The target is a bacterial cupin domain.

Target sequence: MQTRSFPSVPDGRSPAGAEVRVLVEGETGSMIHSTVAPGQVNRATVHATVSEFWHVLSGEGQIWRRDATGEETTDLVRGVSVDIPVGTAFQYRLATATLVRTC

Starting minibinder sequence: QTLSYLHFIIYPNDNAKIRAKATLTDERDEDGSFYLVQAMFRVEVGGETRYKYYQFYVPNPDDFIDAVIELIKEVIAEVEEALQ

Predicted starting complex, target first:
């Protein structure tokens, strides 16, 4: 079992400067907190073997997602949750998010 | 086909355990494809736990495994140095 308080120092950073904190990490799953700087542009992304679930803690933005059946654009605001299943293309702008990645 | 997730558990000695999890992600823009490695480490030494996170690009998907192995070696070296 793990308990971790929110660390004052991030555990790492993205190339674009986002602060990344590992909240809890286990054998079959992990929960990661990301703080994204305003105005960052991310590339369209596809996870080949990883699914993600996002929950927005603060900030605002949008996420575009596309799979074999269609596409959707969703507002990212406090309290919104989205999934990004394996093979889903996505692109987003500005949000602070807590991410759970399972593999 | 392409391996895009790695999960290693390493015991550098009787008093330390390292869990490394890494993913390879395909990013795309008008200039082409970019390959992102995201690697998370849980490092246990005695009763104390630390976390490390790395995120960086590799030139192609075939570099994924080797890049993660180099990170694991670096983390092992840090653990071994801290015990001295």

Every structure and every change in binding described here is a prediction, and none has been measured.

## Step 1

What happens if the starting binder, our first reference, takes R19Q, D26E and Y57F? Computed binding goes down, and the model cannot place the variant with confidence. In the reference, binder R19 forms a salt bridge with target E25, binder D26 pairs backbone to backbone with target V46, and binder Y57 hydrogen-bonds to target R43. Glutamine lacks the charge and phenylalanine the hydroxyl, so either loss could matter.

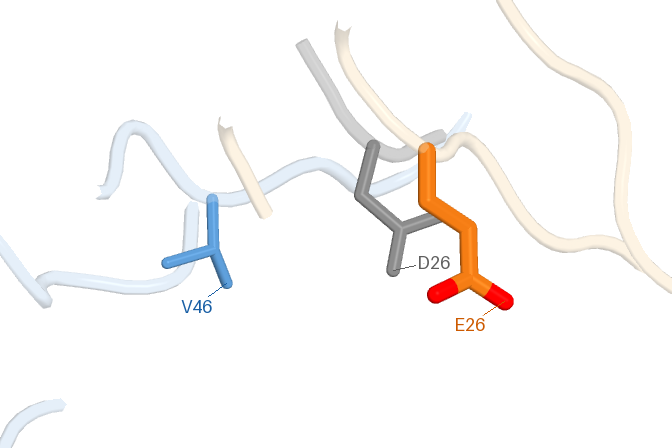
D26E beside target V46, with the old side chain gray, the new one orange and the target blue. Each close-up shows one of several predicted models, with close polar atoms joined by dashes; the description keeps to bonds found in a majority of the models.

## Step 2

How do K21L, T25N and Q38A fare? They are expected to reduce affinity sharply, and no reliable pose emerges. Binder K21, on strand 2, normally bridges to target E25 and hydrogen-bonds to the backbone of target G26, E27 and G29, none of which a leucine side chain can do. Binder T25 has a hydrogen bond to target H47 at stake, while binder Q38 only grazes target R101.

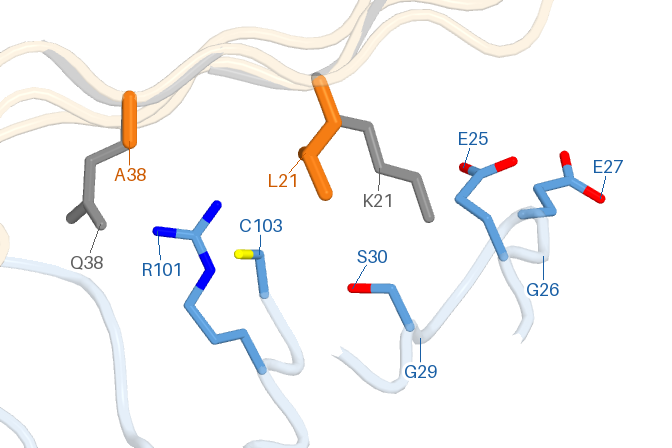
K21L and Q38A, laid onto the earlier pose, with target E25, G26, E27 and R101.

## Step 3

Where do Y5E, F34I and Y57D lead? The variant is far less likely to bind, by the model, and its placement is uncertain. In the reference, binder Y5 brushes target T49, binder F34 lies against target R43, and binder Y57 touches target P15 and R43. Removing these rings together may strip away too much contact surface.

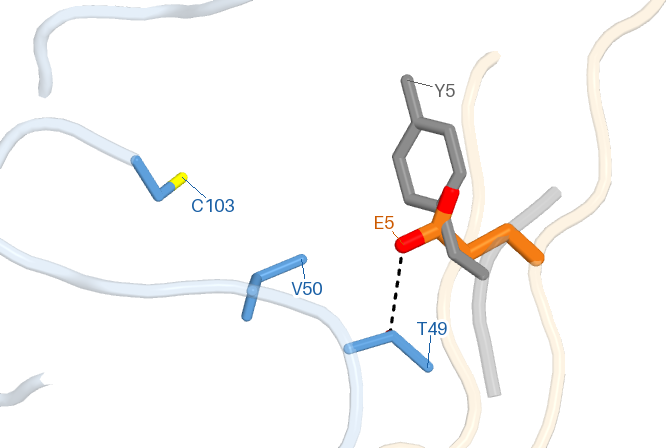
Y5E with target T49, V50 and C103.

## Step 4

What about T23S, E27R and F34Y? Predicted affinity falls. Binder position 27 trades a salt bridge with target R43 for a like charge, while binder S23 and Y34 lose their predecessors' contacts with target V50 and R43. The backbone bonds joining strand 2 to target A44 and V46 also vanish, as does the bond to target H47, suggesting that this whole edge loosens.

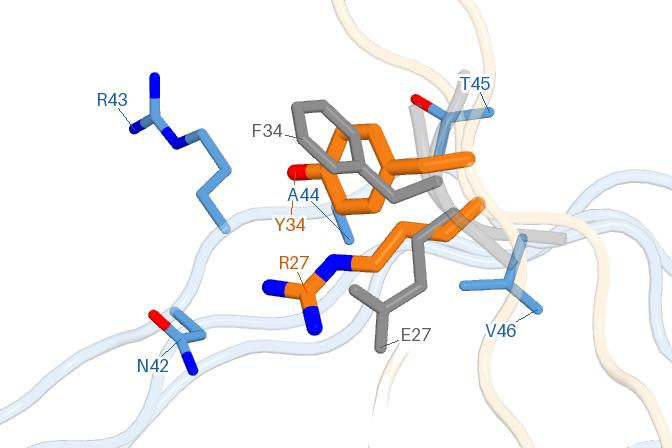
E27R and F34Y with target R43, A44 and T45.

## Step 5

Do T25S and Q55E change the picture? Computed binding goes up, and this variant becomes the reference. Binder S25 keeps the hydrogen bond to target H47, so threonine's methyl group seems dispensable. On strand 4, binder E55 rests against target S14 and P15 just as glutamine does. Its negative charge may suit a region near target arginines, but no new salt bridge appears to explain the gain.

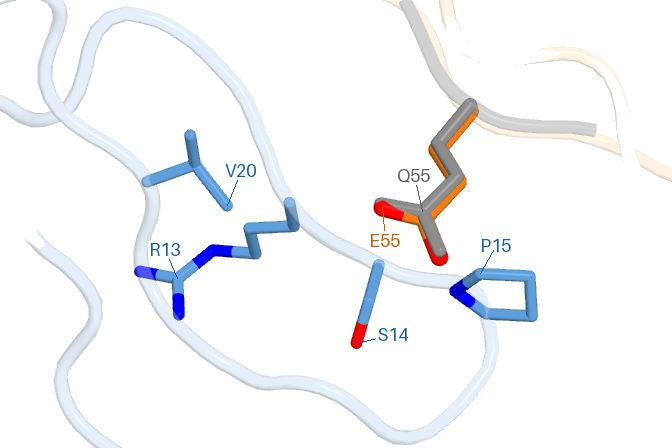
Q55E with target R13, S14, P15 and V20.

## Step 6

What follows from E27D, R28L and E55R? The model expects a large loss of affinity. Binder D27 still bridges to target R43 but no longer reaches T45, and binder L28 keeps its backbone bond to target A44 while adding contacts. Binder R55 gains a hydrogen bond to target Y92, yet brings positive charge close to target R101. That repulsion may outweigh the additions.

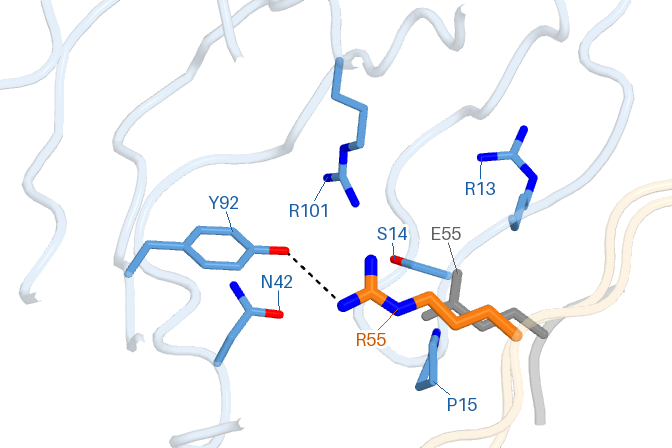
E55R with target S14, P15, Y92 and R101.

## Step 7

How does the reference respond to K21L, S25V and R42N? It becomes less likely to bind, by the model. Binder L21 still touches target E25, but without the salt bridge or the bond to the backbone of target G26. Binder V25 sits against target H47 and V50 with no hydroxyl to offer, and binder N42 hardly reaches target Q2 or E25. Nonpolar contact appears to be a poor substitute for these polar bonds.

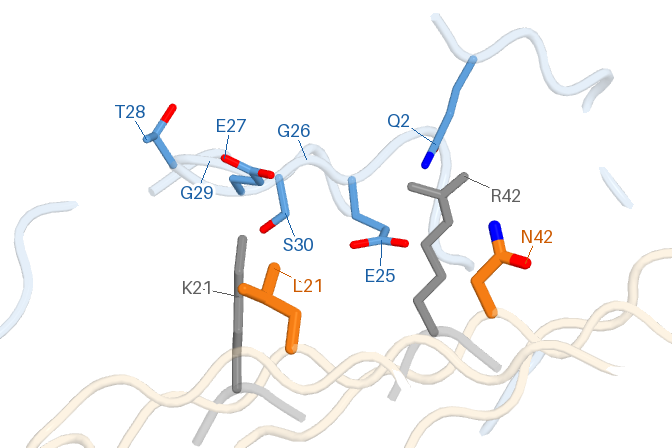
K21L and R42N with target Q2, E25 and G26.

## Step 8

What do S4K, K21R and M40I bring? They are expected to enhance affinity, and all are carried into the new reference. Binder R21 preserves the bridge to target E25 and hydrogen-bonds to the backbone of target E27 as well as G26, which suits arginine's broad, donor-rich tip. On strand 3, binder I40 keeps methionine's hydrophobic contacts with target V22 and I32 while leaving the polar E25 and S30. Binder K4 bonds to target T49 through its backbone. No mutation can be credited separately.

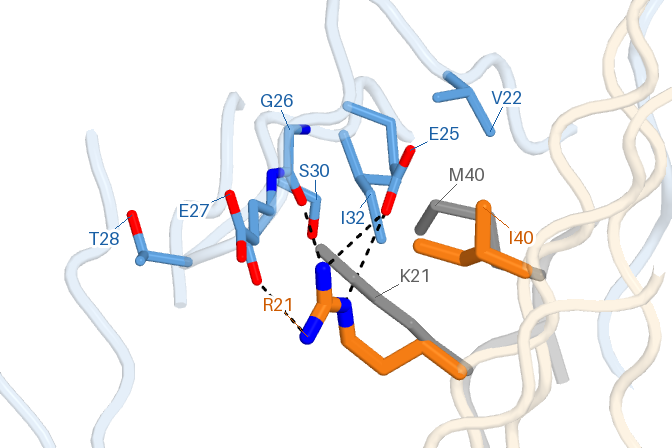
K21R and M40I with target V22, E25, G26, E27 and I32.

## Step 9

Do I40L and V43I make a difference? Computed binding stays about level, and the reference is kept. Binder L40 touches target V22 but loses I32, while binder R42 gains a salt bridge to target E25. Binder position 43 has no lasting contact before or after. The hydrophobic patch seems to tolerate some variation in shape.

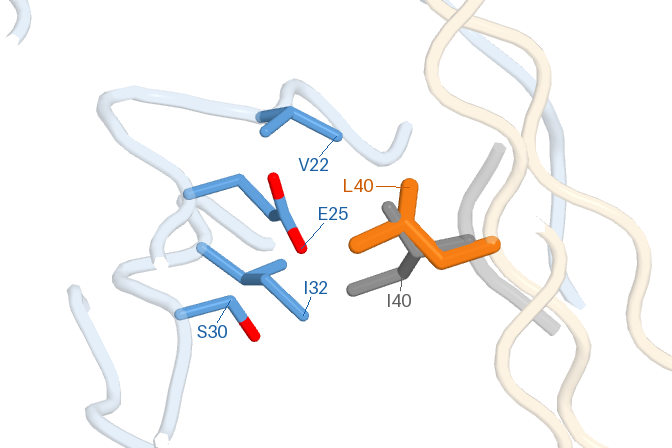
I40L with target V22 and I32.

## Step 10

What is the effect of Y5F, R19P and R42L? Computed binding drops steeply. Binder P19 gives up the salt bridge to target E25, and proline, lacking a backbone NH, may also disturb strand 2. Binder F5 loses tyrosine's contacts with target T49 and V50, and binder L42 touches target E25 instead of Q2. Farther away, binder E27 loses its bridge to target R43, so the disturbance extends beyond the mutated sites.

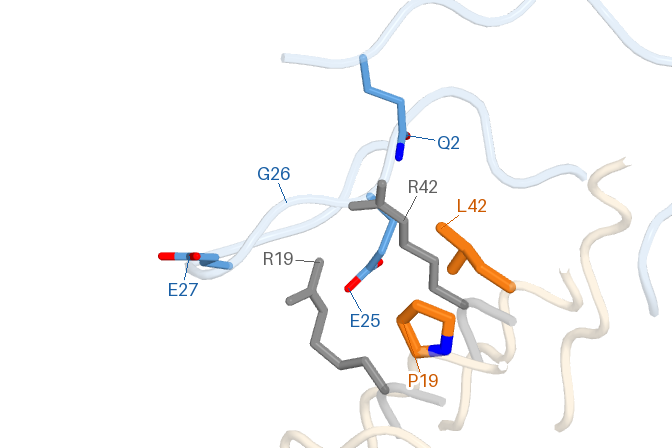
R42L and R19P with target Q2, E25, G26 and E27.

## Step 11

Suppose the mutations are R21E, T23D and Y57R: what then? The binder is much less likely to bind, by the model. Binder E21 now faces the like charge of target E25, and binder R57 that of target R43, each in place of an attractive interaction. Binder D23 does gain a salt bridge with target R101, but this apparently cannot make up for the repulsion.

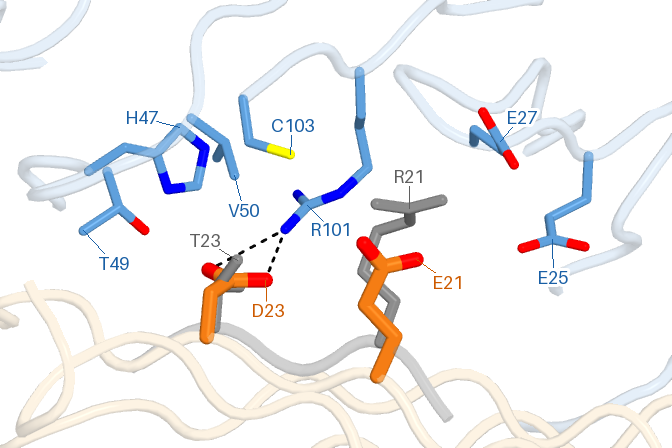
R21E and T23D with target E25, V50 and R101.

## Step 12

How do T23H, E27Q and G46D compare with the reference? Predicted affinity rises, and this variant takes over as the reference. Binder H23 lies against target V50, as threonine does. Binder Q27 stays in contact with target R43 and T45, exchanging the salt bridge for a hydrogen bond to T45. Binder D46 sits in a loop with no stable target contact. These small differences do not show which mutation helps.

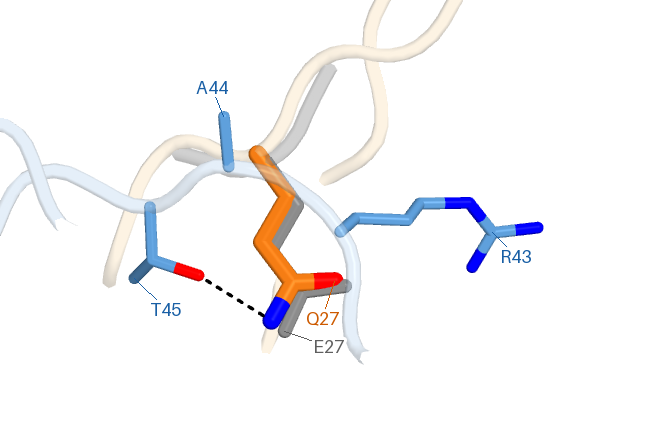
E27Q with target R43, A44 and T45.

## Step 13

What comes of R28Q and A82I? Expected affinity is essentially unchanged, so neither is carried forward. Binder position 28 holds target A44 through its backbone, which glutamine can do as well as arginine. Binder position 82 is on the helix and does not engage the target with either side chain.

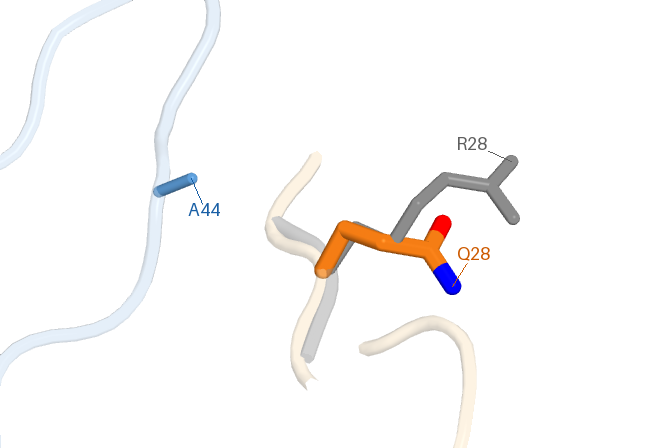
R28Q beside target A44.

## Step 14

Where do R19H, R21Y and S25Y take the design? Computed binding goes down heavily. Binder H19 and Y21 cannot replace the arginines' salt bridges to target E25, and Y21 also forfeits the bonds to the target backbone. Binder Y25 abandons the hydrogen bond to target H47 and lies against target V50 and C103. The whole binder shifts, plausibly because it loses polar anchors while having to fit a bulky ring.

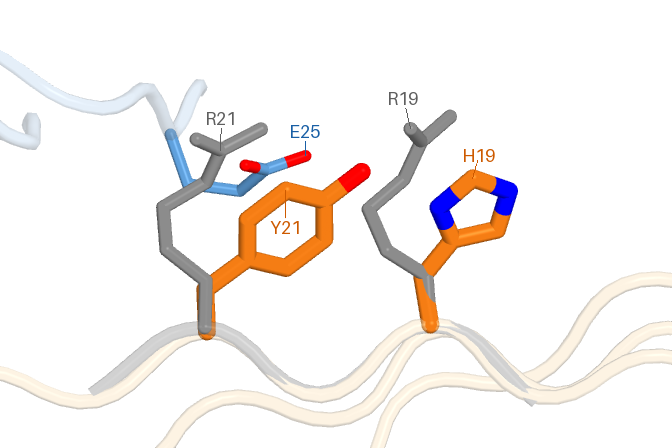
R21Y and R19H with target E25, the old binder laid onto the new pose.

## Step 15

What do D29E, Y53Q and E55Y do? They are expected to reduce affinity greatly. Binder E29 still touches target R43 but loses aspartate's salt bridge. Binder Q53 keeps the backbone pairing with target D11 and the contacts with G12 and V20. Binder Y55 spreads onto target R13 and V20 and hydrogen-bonds to R101. The lost bridge, ring or negative charge could each contribute, and the wider contact at position 55 is evidently not enough.

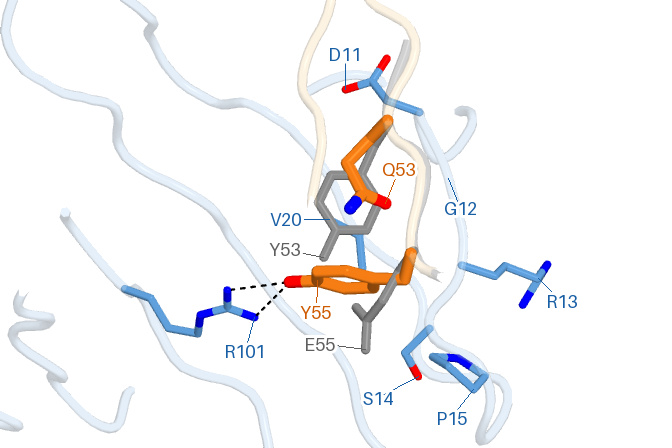
Y53Q and E55Y with target D11, R13, V20 and R101.

## Step 16

And D26E, F34N and E55R? By the model, binding becomes far less likely. Binder E26 keeps the backbone bond to target V46, and binder R55 still meets target S14 and P15. The clearer change is around target R43: binder N34 scarcely reaches it, binder D29 loses its close contact, and binder Y57 loses its hydrogen bond. Both the loosened hold on R43 and the charge reversal at 55 are plausible causes.

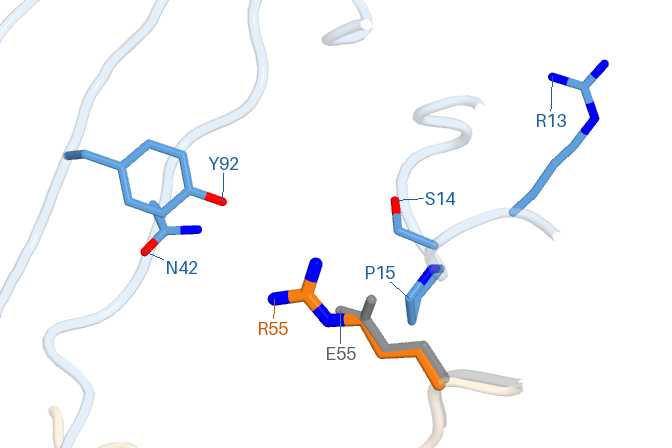
E55R with target R13, S14, P15 and Y92.

## Step 17

How does the design fare with L24V, Q27N and K52R? Predicted affinity falls a long way. The shorter binder N27 leaves target R43 and T45 and bonds to H47 instead, while binder Y57 loses its bond to R43. Binder positions 24 and 52 have only marginal contacts to begin with, at target A48 and D11. Together with E27D, this suggests that position 27 needs the reach of glutamine or glutamate.

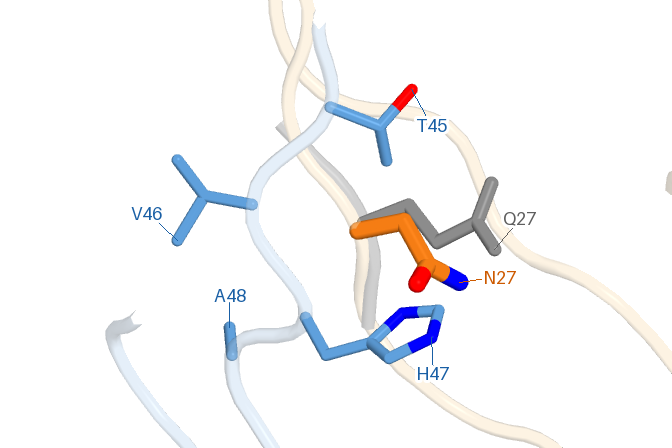
Q27N with target T45, V46 and H47, the old binder laid onto the new pose.

## Step 18

What happens with Q27E and R42L? Computed binding hardly moves, and the reference stands. Binder E27 recovers the salt bridge to target R43 in place of the hydrogen bond to T45. Binder L42 gives up target Q2 and the bond to the E25 backbone, which binder R19 picks up. Unless the effects cancel, both are tolerated, so R42L is unlikely to be the main cause of the loss in step 10.

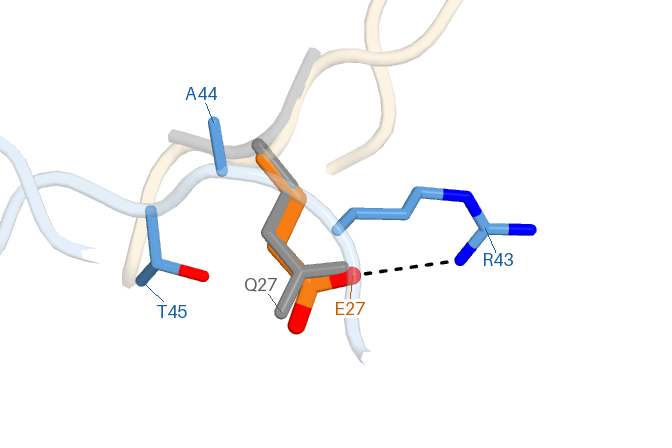
Q27E with target R43, A44 and T45.

## Step 19

Do T2P and Y11K alter anything? The model expects about the same affinity, and neither is kept. Both binder positions lie in loops that make no persistent contact with the target before or after, which probably explains the indifference.

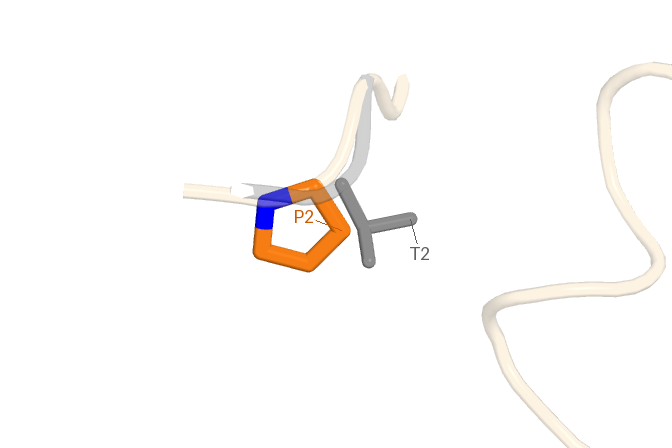
T2P, with no target residue close enough to be drawn.

## What the target wants

The best design is the reference from step 12, carrying S4K, K21R, T23H, T25S, E27Q, M40I, G46D and Q55E. It is predicted to bind far better than the starting binder, with a confidently modelled interface.

Final sequence: QTLKYLHFIIYPNDNAKIRARAHLSDQRDEDGSFYLVQAIFRVEVDGETRYKYYEFYVPNPDDFIDAVIELIKEVIAEVEEALQ

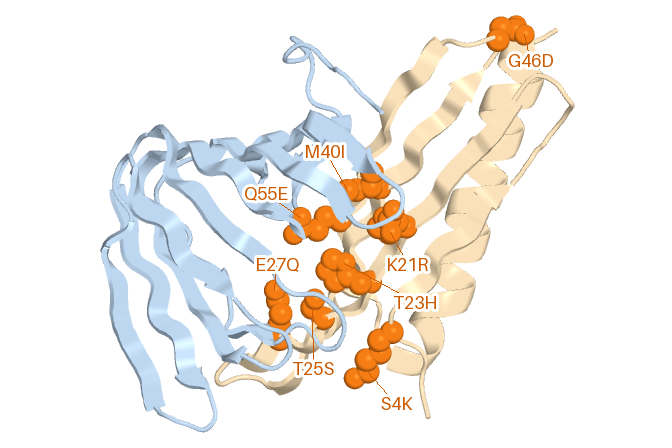
The final complex, with the target pale blue, the binder pale orange and the side chains that differ from the start as orange spheres.

Because mutations come in groups, the preferences at single positions are inferences. The predictions favor a binder whose strands pair with the target's backbone, through binder positions 26 and 28 at target V46 and A44, and binder position 53 at target D11. Around target E25 they favor positive hydrogen-bond donors, with arginine at binder positions 19 and 21. Around target R43 they favor binder D29, the rings of binder F34 and Y57, and glutamine or glutamate at binder position 27.

Elsewhere on the binder, the model prefers a small hydroxyl side chain at 25 for target H47, isoleucine or leucine at 40 for target V22, and glutamate at 55 beside target S14 and P15. The best design also keeps binder Y5 and H23 against target V50, and binder Y51 and Y53 over the region around target D11, V20 and V22.

The predictions disfavor removing the positive charge at binder 19 or 21, putting arginine at 27, 55 or 57, shortening the side chain at 27, adding bulk at 25, and replacing the rings at 34 and 57. Extra contacts are not expected to repay the loss of well-matched charges and hydrogen bonds.